Student: What surface does the binder cover on this target, the LytTR family DNA-binding domain-containing protein from Enterococcus cecorum?

The target sequence is MKIPLKNLRYIESNGMHKIRFVGPNLQYEFYLPLNQVEVLHEGLLRIHRSFIVNKHAVKDVSRGKRIVQLKDNTLLPLSRTYFSKVIDDLEKVCQ

The starting minibinder is QSIPDKIYQKGSKEGISQKVTAIAIVFLLISDTINEAINLIKKFAKKMPKDKDTFEEAIKVIEQY

Computed backbone of the complex, before any changes:
């Protein structure tokens, strides 16, 4: 599967019922909860209560530091609640 | 101005559902081509029949471009 030029990298919640789509030259805001967005595409992966990532934007996951590293070297927190599912899903995509 | 930008601005201006706008933009940003985005939305609409109308509206939004 090819990665498009204008990739969505991640989606974040600001804790005030607003989410923001983040990528290169890209910022869109919606008044939607993360749980309604995370199910819209199987390439989206919840990693934290405040973050959804595009699986294809992920470079590496640090189990010890509980961090997801994106291909642009952005570091996002990985919650313990999501750890096992994130590792399983990313092993399938990266392999 | 990119197609996702045009969709975002038009959705806000015309009062289009934020969920419809978000679906259109997500699939465009993850896909390689406009046609790929439309095909994936159709595929997901079959998996989520309660949201079928919302996915079909997102296709119509994308097809304007």

Tutor: It covers a largely hydrophobic patch. The target's strands supply Phe21, Leu26, Tyr28 and Phe30, and beside them lie helical Leu40 and a loop carrying His41 and Glu42. The binder's second helix lies across this patch, flanked by its first and third. None of these binders has been made or assayed, so structures and outcomes alike are predictions.

Student: How does the opening round, A22I with I25W, compare with the start?

Tutor: It is far inferior by the score. In the binder's second helix, Ala22 rests on target Phe30, and Ile25 on target Phe21 and Tyr28. With both enlarged, the binder cannot be placed reliably. Crowding is plausible, but neither change can be blamed alone. The start remains the incumbent, the best design so far, on which each round builds.

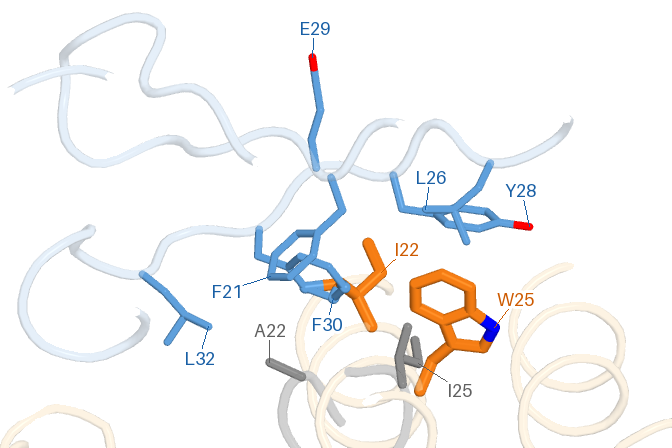
A22I and I25W near target Phe21, Tyr28 and Phe30, with old side chains gray, new ones orange and target residues blue. In every panel, a dashed line is a polar contact in that particular model; some don't hold up in repeat predictions, and the text doesn't count them.

Student: What about Y8L, in the first helix?

Tutor: That is inferior by the score. Binder Tyr8 lies against target Tyr28 and Phe30 and hydrogen-bonds to the Glu29 backbone. Leucine still touches both rings but loses the bond, and it probably covers them less well than a flat aromatic side chain.

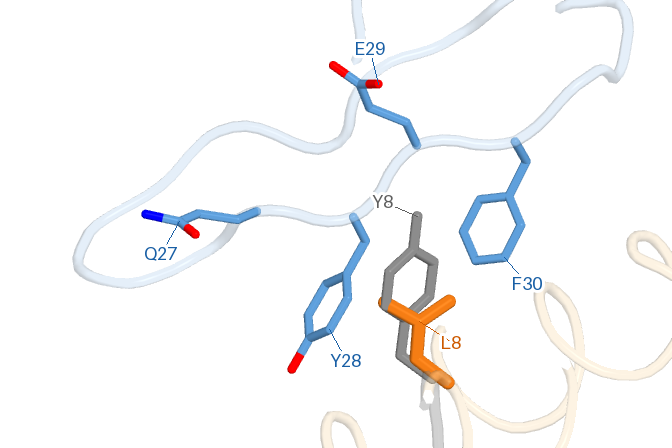
Y8L beside target Tyr28, Glu29 and Phe30.

Student: And Y8I?

Tutor: Also inferior, so Tyr8 stays. Isoleucine reaches only target Tyr28, and nearby contacts rearrange, with binder Gln18 and Thr21 leaving target Phe30 as Ile25 meets it. Hydrophobicity alone seems insufficient here.

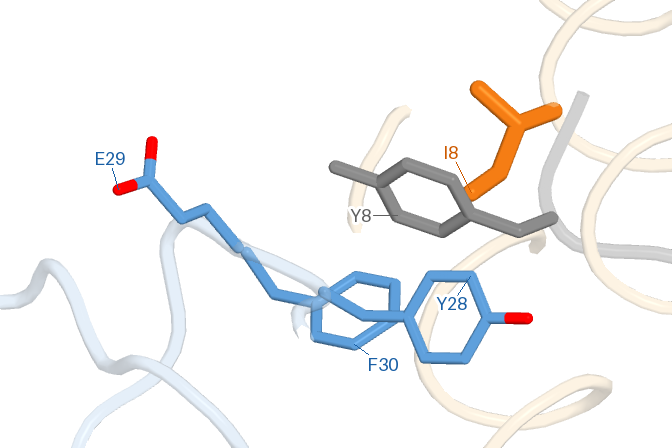
Y8I with target Tyr28, Glu29 and Phe30.

Student: What does V26R do in the second helix?

Tutor: By the score, it is far inferior. Binder Val26 sits against target Phe21, whereas the arginine variant has no dependable pose. A long, charged side chain is presumably hard to bury among these nonpolar residues.

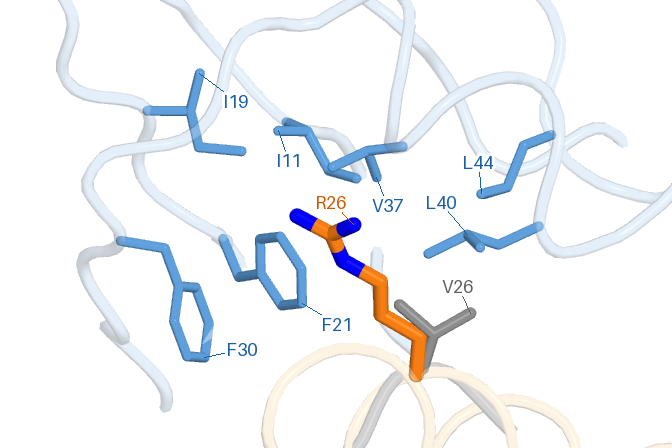
V26R laid onto the earlier design's pose, near target Phe21, Leu40 and Leu44.

Student: How does F44K fare, in the third helix?

Tutor: It is far superior by the score and becomes the incumbent. Binder Phe44 leans on target Leu40 and His41. Lysine keeps the Leu40 contact and hydrogen-bonds to the target's Val39 backbone, so this edge may suit a flexible chain with a polar tip. The pose also shifts, and binder Ser2 replaces Asp5 in bonding to target Tyr28, so the benefit may not be wholly local.

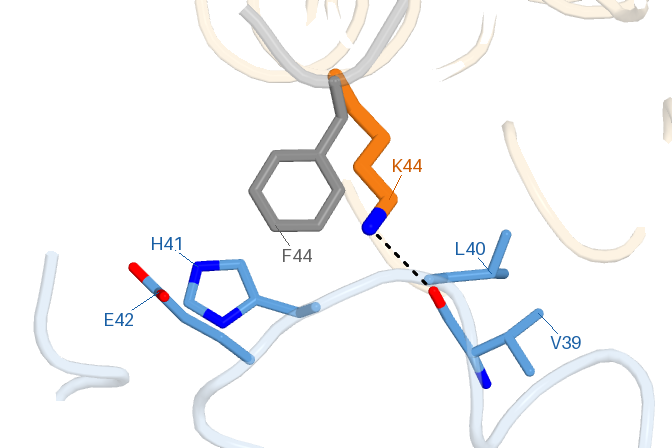
F44K beside target Val39, Leu40 and His41.

Student: With Lys44 in place, what comes of I30M?

Tutor: It is superior by the score and is carried forward. At the end of the second helix, binder Ile30 touches target Ile3 and His41. Methionine settles among target Leu8, His41, Gly43, Leu44 and Asn54, perhaps fitting where the more rigid, branched isoleucine cannot. The pose moves again, restoring binder Asp5's hydrogen bonds to target Tyr28.

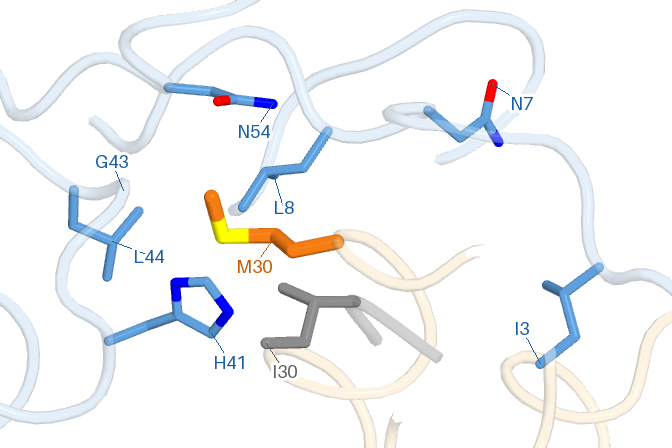
I30M among target Leu8, His41, Gly43, Leu44 and Asn54.

Student: And next door, L29E?

Tutor: The score is about level, and the incumbent stands. Binder Leu29 contacts target Leu8 and Leu26 and makes backbone hydrogen bonds to the target's Lys6 and Asn7. Glutamate gives up the Leu8 packing, but retains backbone bonding to that loop and adds a hydrogen bond to Asn7, while binder Asp32 gains a salt bridge to target Lys6. Polar gains may offset lost packing.

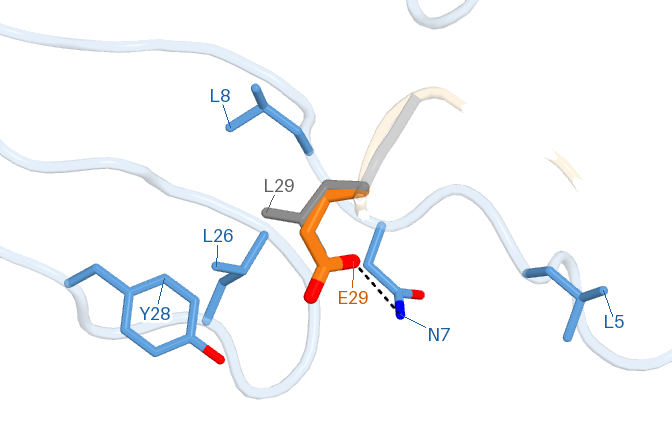
L29E near target Asn7, Leu8 and Leu26.

Student: What happens when Y8F and Q18E come together?

Tutor: They roughly tie with the incumbent and are not kept. Binder Phe8 holds on to target Tyr28 and Phe30 without the hydrogen bond to Glu29. Binder Glu18, like glutamine, touches target Phe30 and Leu32 and bonds to the Tyr31 backbone. This suggests that the ring at position 8 matters more than its hydroxyl, though the paired change leaves room for compensation.

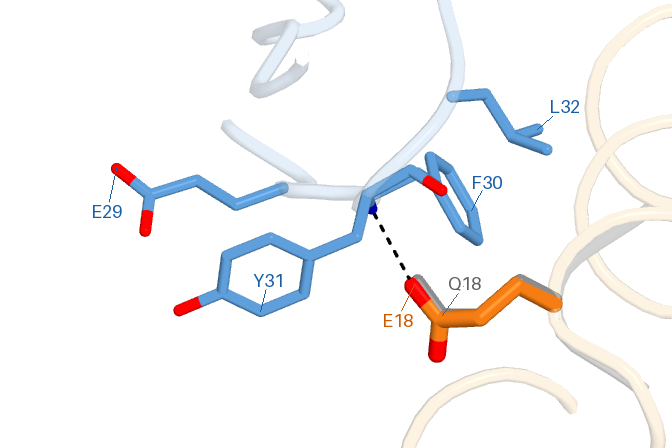
Q18E beside target Phe30, Tyr31 and Leu32.

Student: How about P4V, in the first helix?

Tutor: It makes little difference to the score, so Pro4 remains. Either residue rests on target Tyr28, and proline's ring does not appear essential for that.

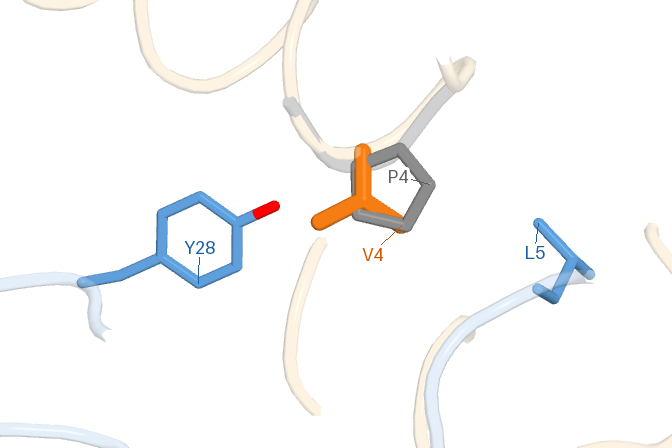
P4V with target Leu5 and Tyr28.

Student: Where does V26L with D32A stand?

Tutor: The pair is superior by the score, and both changes join the incumbent. Where valine touches only target Phe21, binder Leu26 also reaches target Leu40, His41 and Leu44. In a binder loop, Asp32 lies against target Leu5, while alanine merely grazes nearby residues. Fuller hydrophobic packing by leucine is an appealing explanation, but the round does not separate the two changes.

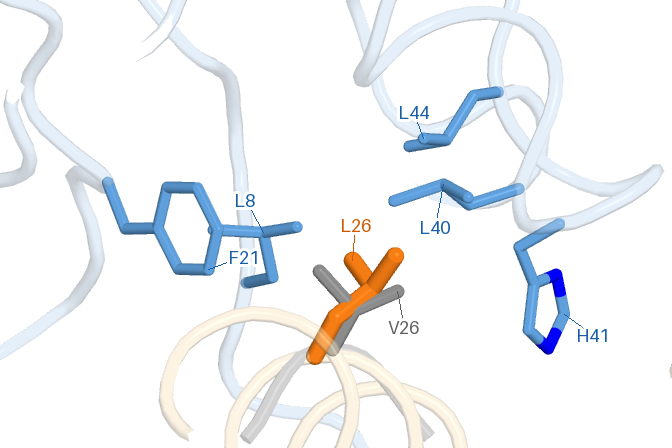
V26L among target Phe21, Leu40, His41 and Leu44.

Student: What of I3L with F27I?

Tutor: That combination is inferior by the score. Binder Ile3 hardly meets the target, and leucine there has no consistent contact. In the second helix, Ile27 touches target Leu40 and His41 as Phe27 does, but binder Leu26 loses target His41, and binder Lys47 loses its salt bridge to target Glu42. The ring may support those contacts, although its part is not isolated.

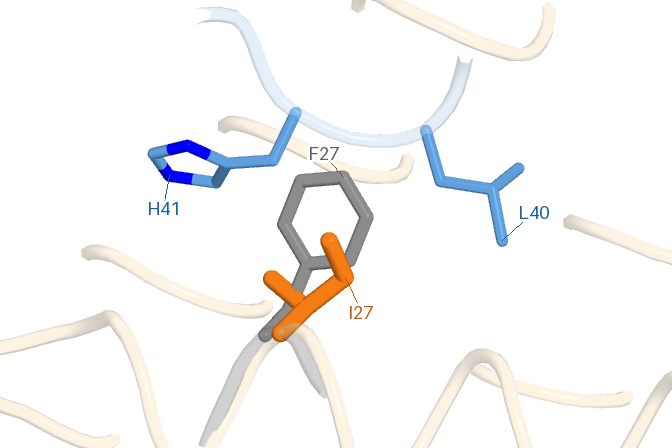
F27I against target Leu40 and His41.

Student: And I25V by itself?

Tutor: It comes out about even, and Ile25 is retained. Valine keeps the contacts with target Phe21 and Tyr28 and also touches Phe30, so a slightly smaller branched residue seems adequate.

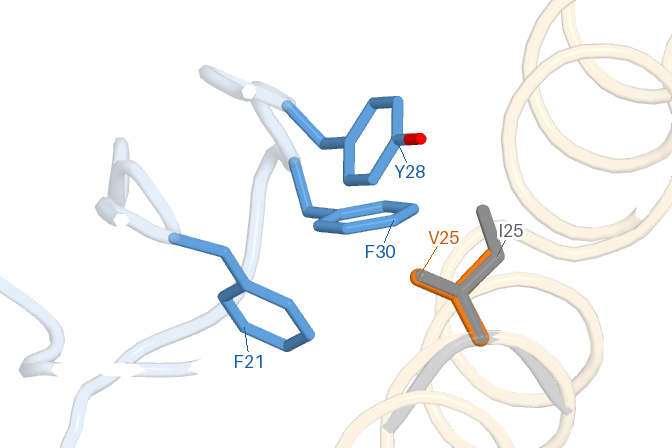
I25V with target Phe21, Tyr28 and Phe30.

Student: How does Q1V with I25W compare?

Tutor: It is far inferior by the score. Binder position 1 makes no lasting contact with either residue. Tryptophan leaves target Phe21 and lies against target Pro4, Tyr28 and Phe30, while the binder's Pro4 packing and Asp5 hydrogen bonds to target Tyr28 disappear. Both rounds containing Trp25 fare badly, which points to excess bulk, though it never appears alone.

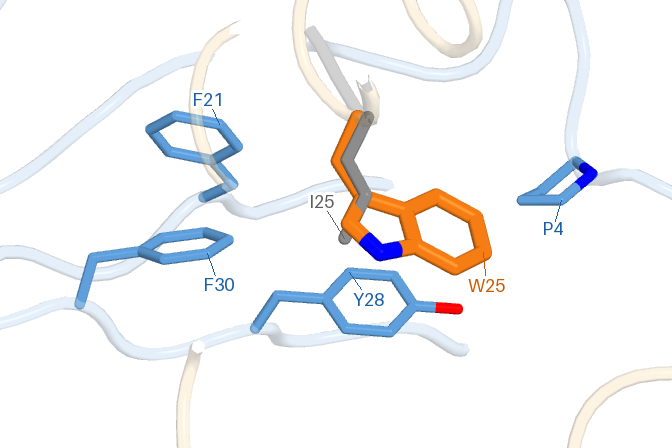
I25W near target Pro4, Phe21, Tyr28 and Phe30.

Student: What is the result for Y8S?

Tutor: Far inferior to the incumbent. Serine maintains none of tyrosine's contacts with target Tyr28, Glu29 and Phe30, and binder Asp5 also lets go of Tyr28. The aromatic residue probably helps seat the whole first helix.

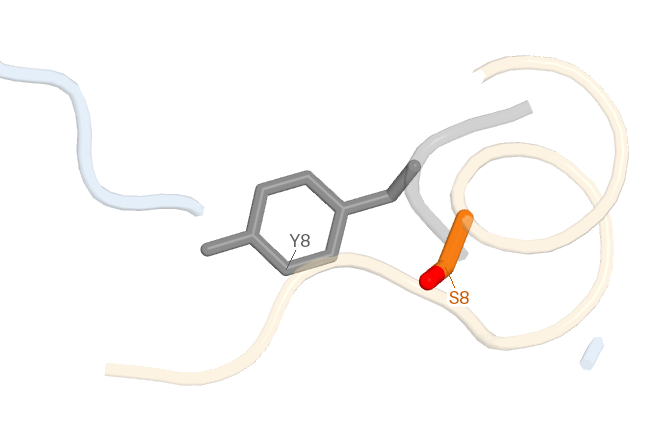
Y8S, with the old binder laid onto the new pose and no target residue close enough to draw.

Student: And T21L, in the second helix?

Tutor: The score is essentially unchanged, so Thr21 stays. Both side chains touch target Phe30. Binder Ile25 gains contact with that ring as Gln18 loses it, which looks like an even trade.

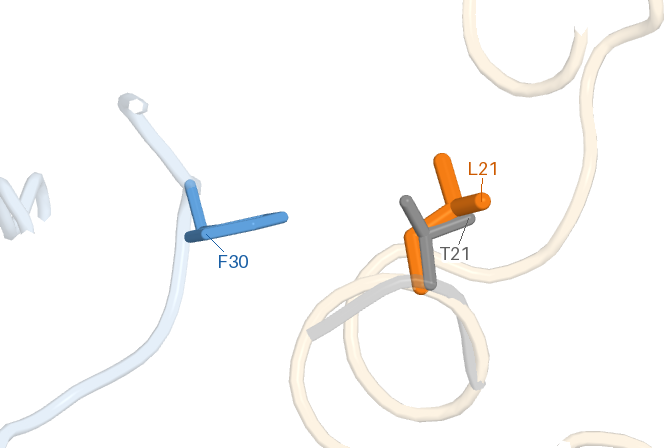
T21L beside target Phe30.

Student: What does M30D do?

Tutor: It scores on a par with the incumbent, which keeps Met30. Aspartate gives up most of methionine's packing but hydrogen-bonds to target His41 and the Leu5 backbone. The pose shifts, taking binder Ile25 off target Phe21. Apparently this site among the target's loops accepts a polar arrangement as well as a hydrophobic one.

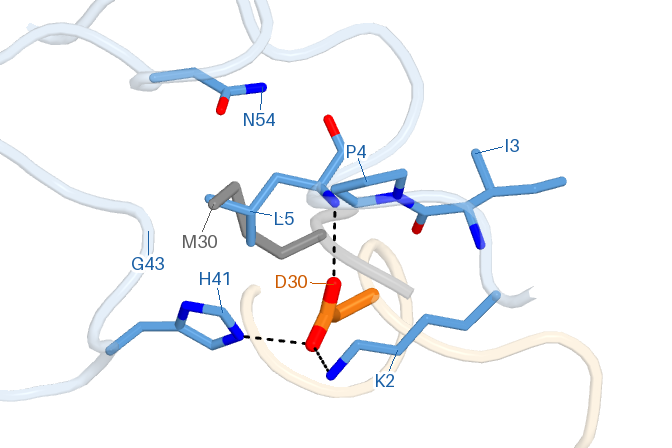
M30D near target Leu5, His41, Gly43 and Asn54.

Student: How does K44Q turn out?

Tutor: Neither superior nor inferior, so Lys44 remains. Glutamine likewise touches target Leu40 and bonds to the Val39 backbone, suggesting that the position needs no positive charge.

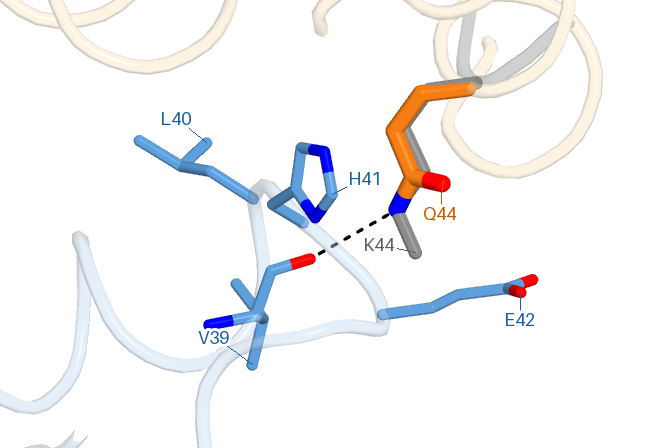
K44Q beside target Val39 and Leu40.

Student: What about S17K with A32E, both in binder loops?

Tutor: They are level by the score and are not adopted. Neither serine nor lysine at position 17 steadily engages the target. Unlike the barely involved alanine, binder Glu32 lies against target Leu5 and Lys6 and forms a salt bridge with Lys6. The contacts do not explain why this brings no gain.

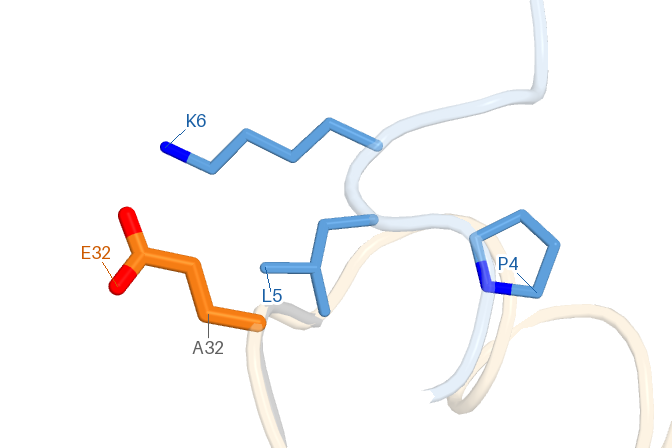
A32E with target Pro4, Leu5 and Lys6.

Student: Which design is best overall?

Tutor: The one carrying F44K, I30M, V26L and D32A. It is far superior to the start by the score, and its interface is predicted with confidence.

Its sequence is QSIPDKIYQKGSKEGISQKVTAIAILFLLMSATINEAINLIKKKAKKMPKDKDTFEEAIKVIEQY

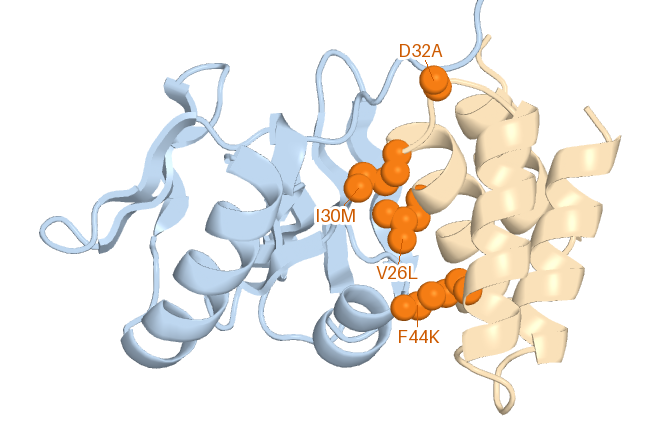
The whole final complex, with the target pale blue, the binder pale orange and side chains that differ from the start as orange spheres.

Student: So what does this target want from a binder?

Tutor: The predictions favor an aromatic ring at binder position 8, over target Tyr28 and Phe30, and a hydrophobic second helix. That helix carries a small Ala22, isoleucine or valine at 25, leucine at 26 reaching from target Phe21 to Leu44, and Phe27 on target Leu40 and His41, though the evidence for Ala22, Leu26 and Phe27 comes from paired changes.

Toward the edges, they favor lysine or glutamine at binder position 44, bonding to the target's Val39 backbone, and either methionine for packing or aspartate for hydrogen bonding at 30. Binder positions 4, 21 and 29 tolerate the alternatives tried. The predictions argue against small or aliphatic residues at 8, arginine at 26, phenylalanine at 44 and, most likely, tryptophan at 25.